Biochemist: This site on a GIY-YIG domain-containing protein from Candidatus Cloacimonadota mixes greasy side chains, charges and an exposed strand edge. How does a minibinder cover the hydrophobic surface while giving the polar groups partners?

Target: MMYKFKTYILLIKVKRNLKIKIGALGVKEFPSGYYLYVGSGRKNLMERIKRHLKMKKKKFWHIDYLLSQKDVSIFDIYLCEKTETEIVKLTLNRSNLKPHIKGFGSSDTNNKTHLFYTKFKKTIPYFIQKLG

Starting binder: MSSLEELLKLLEKLKDLAKEFGFVEYIIDNESDSVIVIPKVTKENFIEVIERIDEIRKESSVKIIYIKIILQ

The predicted pose of the binder on its target:
């Protein structure tokens, strides 16, 4: 089944400072705080999200390396019709979230990154309220 | 059918869904006549709940801006 909502956004909490090998990107630092990840799926959108919620999984995407960490959890998920690129642009232009790690999750797009960081959770709700 | 009638029809379907699955909130954006849908779901039922919301959306002319999934 193809959903009209093709883009998902994962809101992620990282409880402590981490250093994680992210596939071919190498070892990257993840300060504690809150992350926004932009992903997509067509007919398999829900199965991708379900996979992201699993504790143990084979690491295939960059996000898998982050989500497999004990101190990392998803706390909210948004589904929307805007494309990955539109959401990345909104995040860059309309929020105080900072891009985190060039090339993260963006191999299939022209975007610099699909991962964004803030120290403060309150920044995320403000951005999401402006998506409409 | 008027845009108000379409909105009320959508909201009634969301209320019926909430009776079945426990919690589905919504926010009406009066400036754009559109809706934000906020289900509370479990890892076990979220696919079914989202599929039902998408079916409701397909039958409606009212725009759903996004779905905010609250995990329990």
């Amino acid at each position: 089944m193809m959903y009209k909502f093709k883009t998902y956004i994962l809101l992620i909490k990282v409880k402590r400072n981490l250093k994680i090998k992210i596939g071919a990107l190498g070892v990257k630092e993840f300060p504690s705080g809150y992350y926004l990840y932009v992903g997509s799926g067509r007919k398999n959108l829900m199965e991708r999200i379900k996979r992201h919620l699993k504790m143990k999984k084979k690491k295939f995407w960059h996000i898998d390396y982050l989500l497999s960490q004990k101190d990392v959890s998803i706390f909210d998920i948004y589904l929307c019709e805007k494309t990955e690129t539109e959401i990345v642009k909104l995040t860059l232009n309309r929020s105080n979230l900072k891009p985190h790690i060039k090339g993260f999750g963006s191999s299939d797009t022209n975007n610099k990154t699909h991962l964004f960081y803030t120290k403060f959770k309150k920044t995320i709700p403000y951005f999401i309220q402006k998506l409409g | 059918m008027s845009s108000l009638e379409e909105l009320l029809k959508l909201l009634e379907k969301l209320k019926d869904l909430a009776k079945e699955f426990g919690f589905v909130e919504y926010i009406i954006d009066n400036e754009s006549d559109s809706v934000i849908v906020i289900p509370k779901v479990t890892k076990e039922n979220f696919i079914e709940v989202i599929e039902r919301i998408d079916e409701i959306r397909k039958e409606s002319s009212v725009k759903i801006i996004y779905i905010k999934i609250i995990l329990q």

Structural biologist: It sets its second helix against the target's N-terminal segment and a helix, and pairs its third strand with the target's strand. All the structures and binding effects here are computed estimates that experiments would have to confirm.

Biochemist: The first candidate is E51->K. In the binder's second helix, E51 rests against target Y3 and hydrogen-bonds to it. What happens?

Structural biologist: Predicted affinity falls. Lysine only grazes Y3, probably because it cannot accept a hydrogen bond as the carboxylate does. The starting sequence remains the working design.

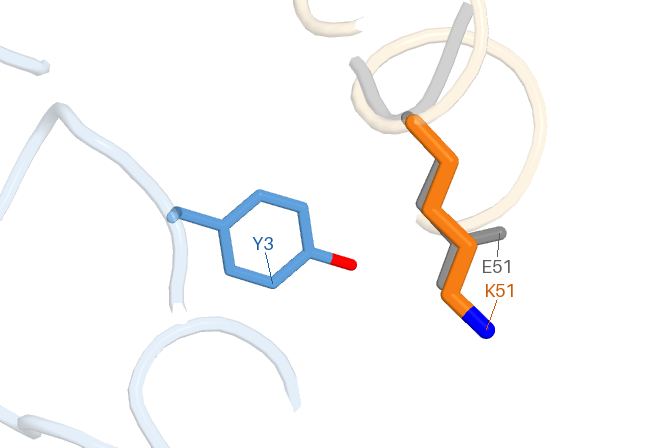
E51->K beside target Y3, with the old side chain gray, the new one orange and the target blue. Dashes in these pictures mark polar contacts in a single prediction; some don't hold up in repeat predictions, and the text doesn't count them.

Biochemist: What about I67->V? This third-strand isoleucine touches target F5 and L79 and makes a backbone hydrogen bond with L79.

Structural biologist: Computed binding goes down sharply. Valine keeps those contacts, while binder I64 loses target F5 and binder R57 gains a salt bridge to target E81. Packing around F5 may loosen, but that hardly explains so large a drop.

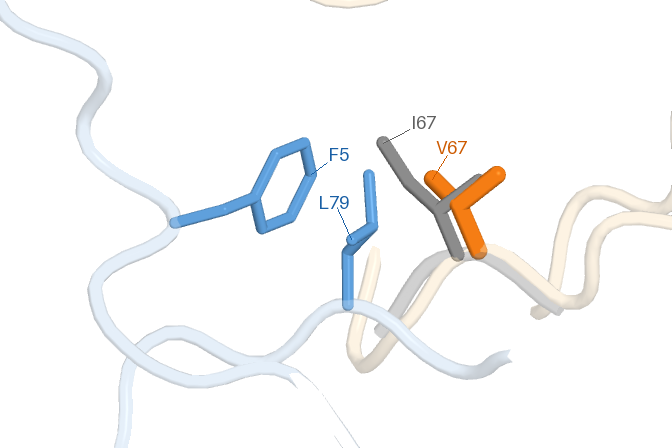
I67->V with target F5 and L79.

Biochemist: R57->Y changes a helix residue lying against target K4 and F5, its positive charge close to that of K4.

Structural biologist: That is predicted to boost binding, and it becomes the working design. Tyrosine keeps both neighbors and hydrogen-bonds to target E81, probably relieving repulsion while adding a ring to pack. Binder D54 and K58 gain hydrogen bonds to the backbone of target K4 and M2, respectively, though binder K68 loses its salt bridge to target D76.

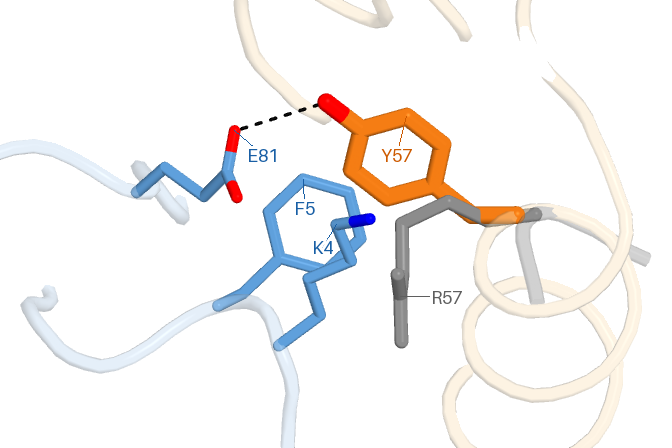
R57->Y with target K4, F5 and E81.

Biochemist: In the third strand, L71 contacts target L53. How does L71->Y fare?

Structural biologist: Predicted affinity is essentially unchanged. Tyrosine meets the same leucine, so the ring seems to fit without adding anything. L71 stays.

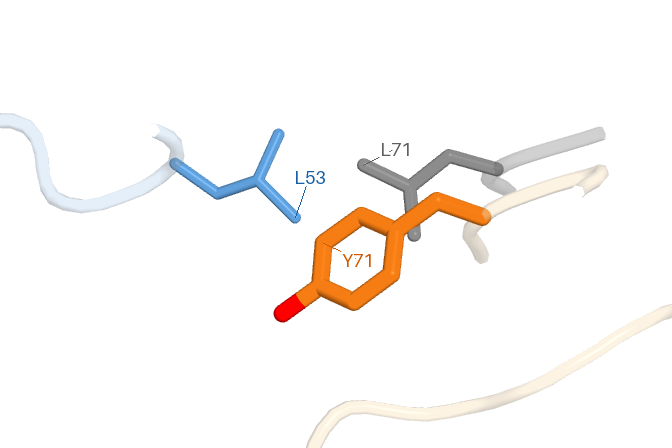
L71->Y with target L53.

Biochemist: Take D54->R/I67->Y. Helix residue D54 lies along target Y3, K4 and F5, bonding to the K4 backbone, and I67 still meets target F5 and L79.

Structural biologist: The pair is predicted to be very harmful, and the binder has no reliable placement on the target. Arginine cannot accept a backbone hydrogen bond through its side chain, and tyrosine may crowd the strand, but their effects cannot be separated.

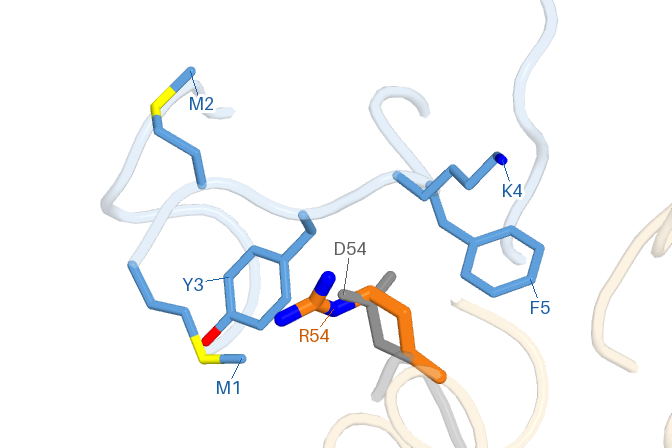
D54->R, with the variant overlaid on the earlier design's pose, beside target M1 through F5.

Biochemist: And F46->L/I67->V? Helix residue F46 spans target M46, I49, K50 and L53, while I67 has its usual partners, target F5 and L79.

Structural biologist: Predicted affinity rises, and both mutations join Y57 in the working design. Leucine touches only M46, valine preserves the strand contacts, and binder I53 now reaches target F5. Smaller side chains may let the helix settle differently. Since I67->V alone is predicted to be very harmful in the starting sequence, context seems to matter, and neither mutation can take sole credit.

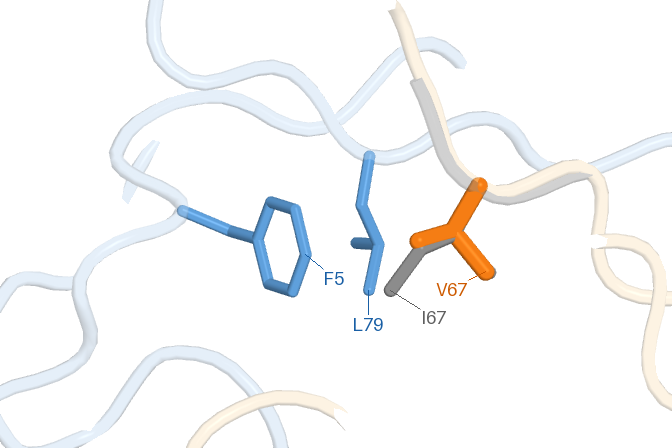
I67->V with target F5 and L79.

Biochemist: Y66, in the third strand, sits against target Y78, I128 and L131. What does Y66->I do?

Structural biologist: It is predicted to diminish binding. Isoleucine has the same neighbors, so the contacts alone give no explanation. Perhaps the broad ring covers this hydrophobic patch more fully.

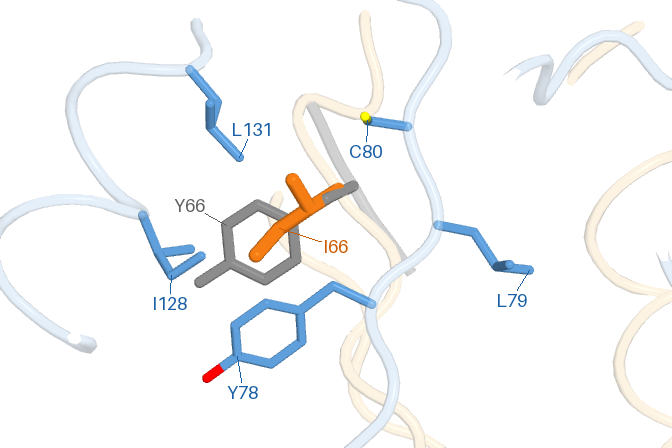
Y66->I with target Y78, L79, C80, I128 and L131.

Biochemist: L46->K puts a charge on the helix where leucine touches target M46.

Structural biologist: Computed binding drops steeply, and the binder shifts. Lysine moves to target L53, while binder I47 and I50 lose target M46 and L79, respectively. A new salt bridge from binder E51 to target K50 does not compensate. The charge probably sits poorly on a surface that accommodates leucine or phenylalanine.

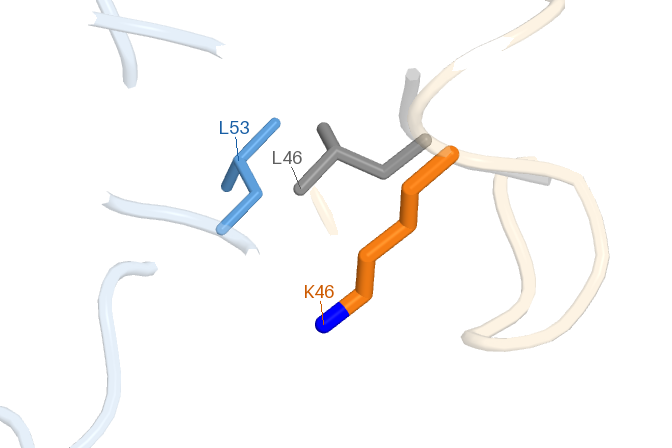
L46->K with target L53, the old binder overlaid on the new pose.

Biochemist: In the loop before the third strand, I64 contacts target F5. What comes of I64->E?

Structural biologist: Predicted affinity falls. Glutamate forms a salt bridge with target K82, but leaves F5 and approaches the like charge of target E81. Binder I65 moves from target G132 to F5. The ion pair probably cannot repay the repulsion and disturbed packing.

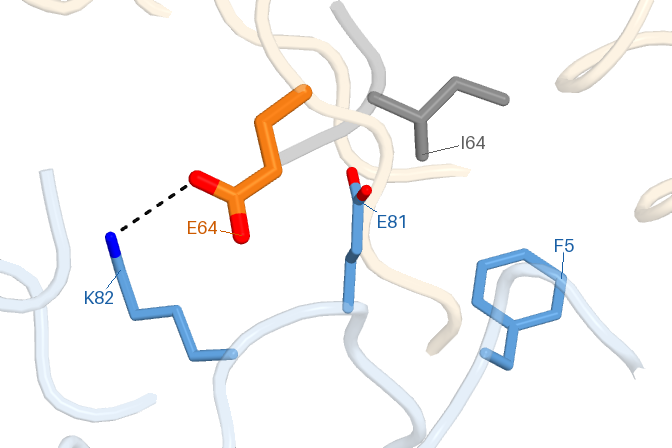
I64->E with target F5, E81 and K82.

Biochemist: Consider D54->S/Y57->A. D54 now lies along target M1, Y3, K4 and F5, bonding to the backbone of the last two. Y57 touches target K4 and F5 and bonds to E81.

Structural biologist: Together they are predicted to diminish binding greatly. Serine retains only the K4 backbone bond, alanine touches only K4, and binder I64 loses F5. Shortening both side chains likely leaves the target's N-terminal segment poorly supported, though this candidate cannot apportion the loss.

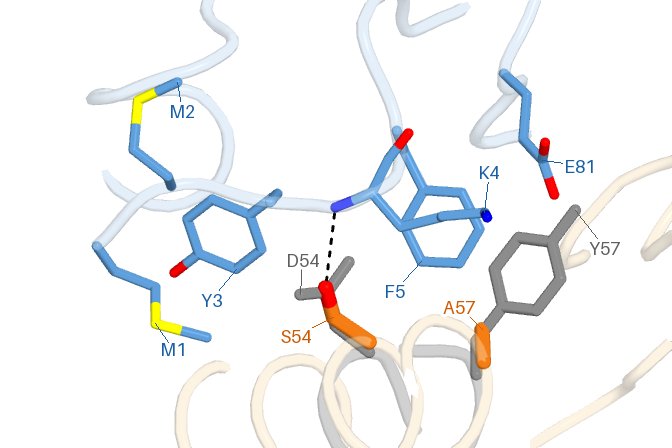
D54->S/Y57->A with target M1 through F5 and E81.

Biochemist: What of E51->L? In the working design, the glutamate touches target M1 and Y3 and hydrogen-bonds to Y3.

Structural biologist: Computed binding goes down a long way. Leucine turns to target M46, and binder L46 leaves that methionine for target L53 and I77. Like lysine, leucine cannot accept the Y3 hydrogen bond, which may help hold the helix in position.

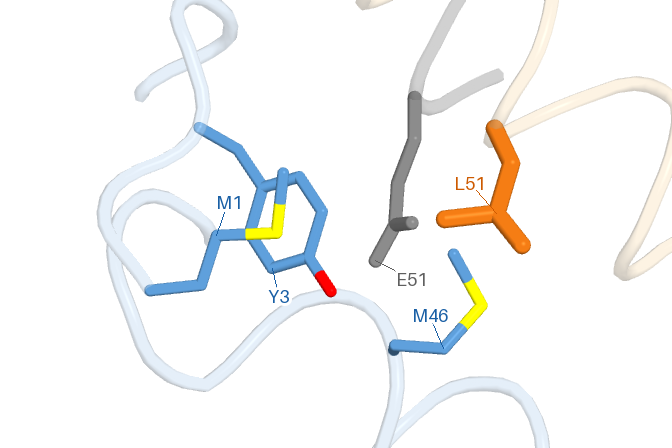
E51->L with target M1, Y3 and M46.

Biochemist: I65->V trims a loop residue that meets target L131 and G132.

Structural biologist: The mutation is predicted to be harmless. Valine reaches both residues, so the extra carbon seems dispensable. With no gain, I65 stays.

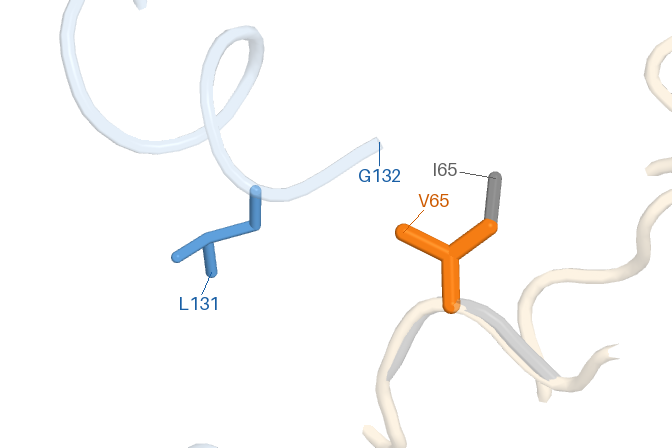
I65->V with target L131 and G132.

Biochemist: And D54->S alone, replacing the aspartate that bonds to the backbone of target K4 and F5?

Structural biologist: Predicted affinity falls steeply. Serine merely touches target Y3, and binder E51 loses its hold on that tyrosine, although binder Y57 gains a backbone hydrogen bond with target K4. This isolates position 54 and suggests that a short hydroxyl cannot replace a carboxylate able to engage successive backbone amides.

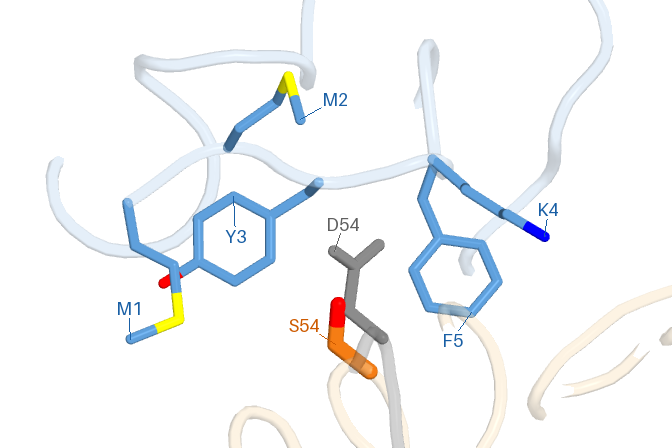
D54->S with target M1 through F5.

Biochemist: I64->L/K68->R is chemically conservative. Loop residue I64 contacts target F5, and strand residue K68 contacts target Y78.

Structural biologist: The combination is predicted to be harmful. Arginine adds a salt bridge to target D76 and a hydrogen bond to Y78, but leucine only brushes F5, and binder D54 loses its F5 backbone bond. Looser packing at F5 would fit the I64->E result, though either mutation could be responsible.

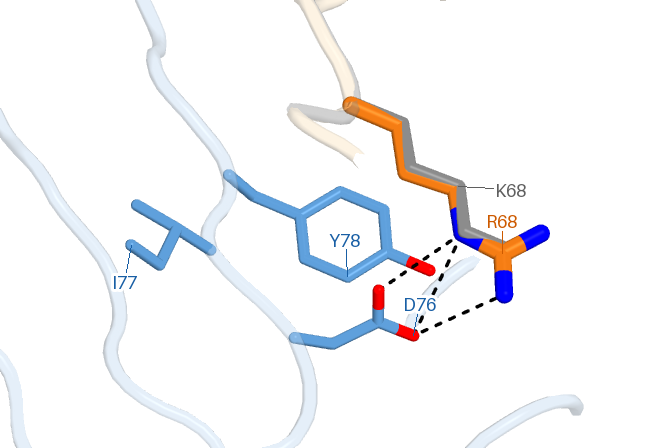
K68->R with target D76, I77 and Y78.

Biochemist: Helix residue E55 makes only glancing contact with target M1. How does E55->R come out?

Structural biologist: Computed binding goes down. Arginine finds no lasting partner, and binder D54 loses its packing against target K4 and its F5 backbone bond. A positive charge may be unwelcome near the target's amino terminus, but the contacts leave the cause uncertain.

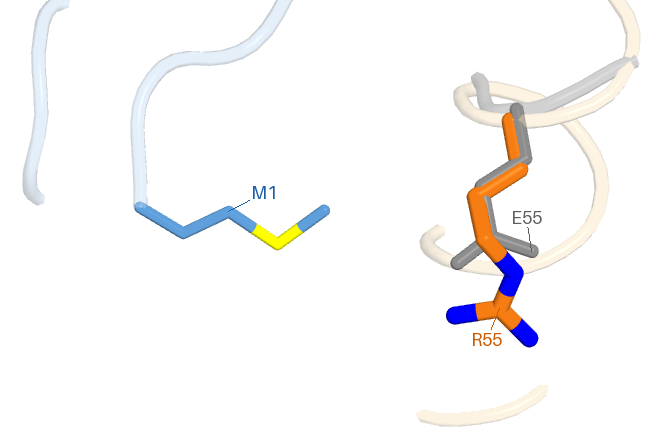
E55->R with target M1.

Biochemist: E51->L/K63->R pairs the glutamate that meets target M1 and Y3 with a loop lysine that has no consistent target contact.

Structural biologist: It is predicted to diminish binding, though less severely than E51->L alone. Leucine touches target Y3 and M46, and arginine skims target G132. The missing Y3 hydrogen bond is again a plausible cause, while the arginine's faint contact hardly explains the milder loss.

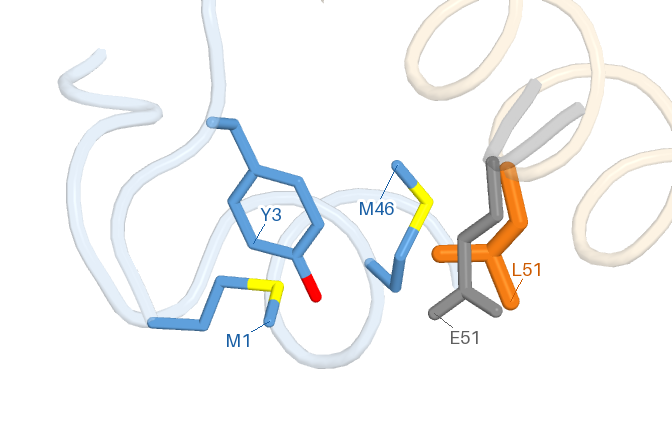
E51->L with target M1, Y3 and M46.

Biochemist: What about I47->S, where the helix lies against target M46 and K50?

Structural biologist: Predicted affinity holds about level, and I47 stays. Serine still touches M46, suggesting that bulk is optional here. Binder D54 loses its target K4 packing and F5 backbone bond in this candidate too, so those changes alone are a weak explanation for the other losses.

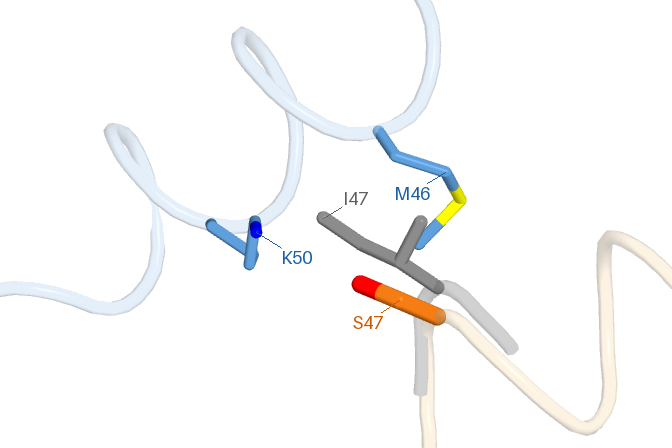
I47->S with target M46 and K50.

Biochemist: K58->P replaces a helix lysine that lies along target Y3 and K4 and hydrogen-bonds to the M2 backbone.

Structural biologist: That is predicted to be very harmful. Proline hardly reaches K4, the M2 bond disappears, and binder D54 lets go of target F5. Lacking an amide hydrogen, proline may also distort the helix, so the loss need not reflect the lysine's contacts alone.

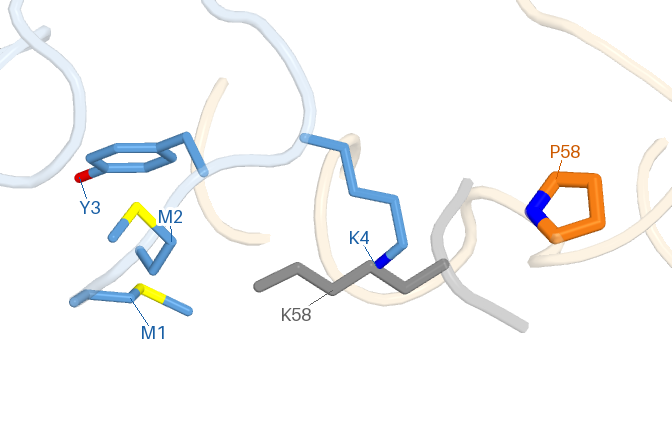
K58->P with target M1 through K4.

Biochemist: S32->K/I65->V changes two loops. S32 has no regular partner on the target, and I65 touches target L131 and G132.

Structural biologist: Computed binding stays much the same, so neither is kept. Valine holds both contacts, as it does alone, and lysine just grazes G132, probably too peripherally to matter.

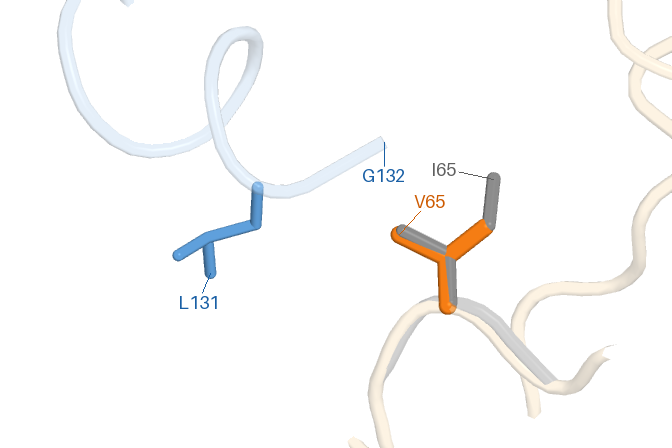
I65->V with target L131 and G132.

Biochemist: Which design comes out best overall?

Structural biologist: The one carrying F46->L/R57->Y/I67->V, with a confidently modelled interface and predicted binding far above that of the start.

Final binder: MSSLEELLKLLEKLKDLAKEFGFVEYIIDNESDSVIVIPKVTKENLIEVIERIDEIYKESSVKIIYVKIILQ

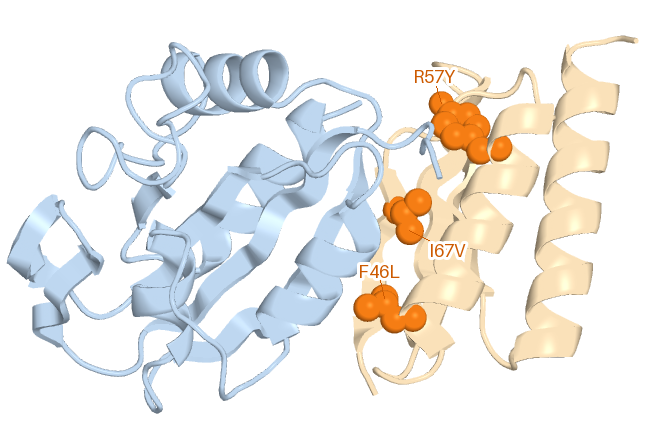
The final complex, with the target pale blue, the binder pale orange and the side chains that differ from the start as orange spheres.

Biochemist: So what does this target want from a binder?

Structural biologist: The predictions favor a helix that meets the target's N-terminal segment with precise polar contacts: binder E51 for target Y3, D54 for the K4 and F5 backbone, and K58 for the M2 backbone. At binder position 57, they favor tyrosine, lying against target K4 and F5 and bonding to E81.

Beside that helix, binder V67 and I69 pair with target L79 and I77. Hydrophobic side chains complete the interface, with binder L46 against target M46, I64 against target F5, and aromatic Y66 over target Y78, I128 and L131. V67 is favored only in the company of L46 and Y57. Binder positions 32, 47, 65 and 71 tolerate the replacements tried.

The predictions argue against losing the carboxylates at binder positions 51 and 54, putting lysine at 46, arginine at 55 or glutamate at 64, introducing proline into the helix, and trading hydrophobic packing for a new salt bridge.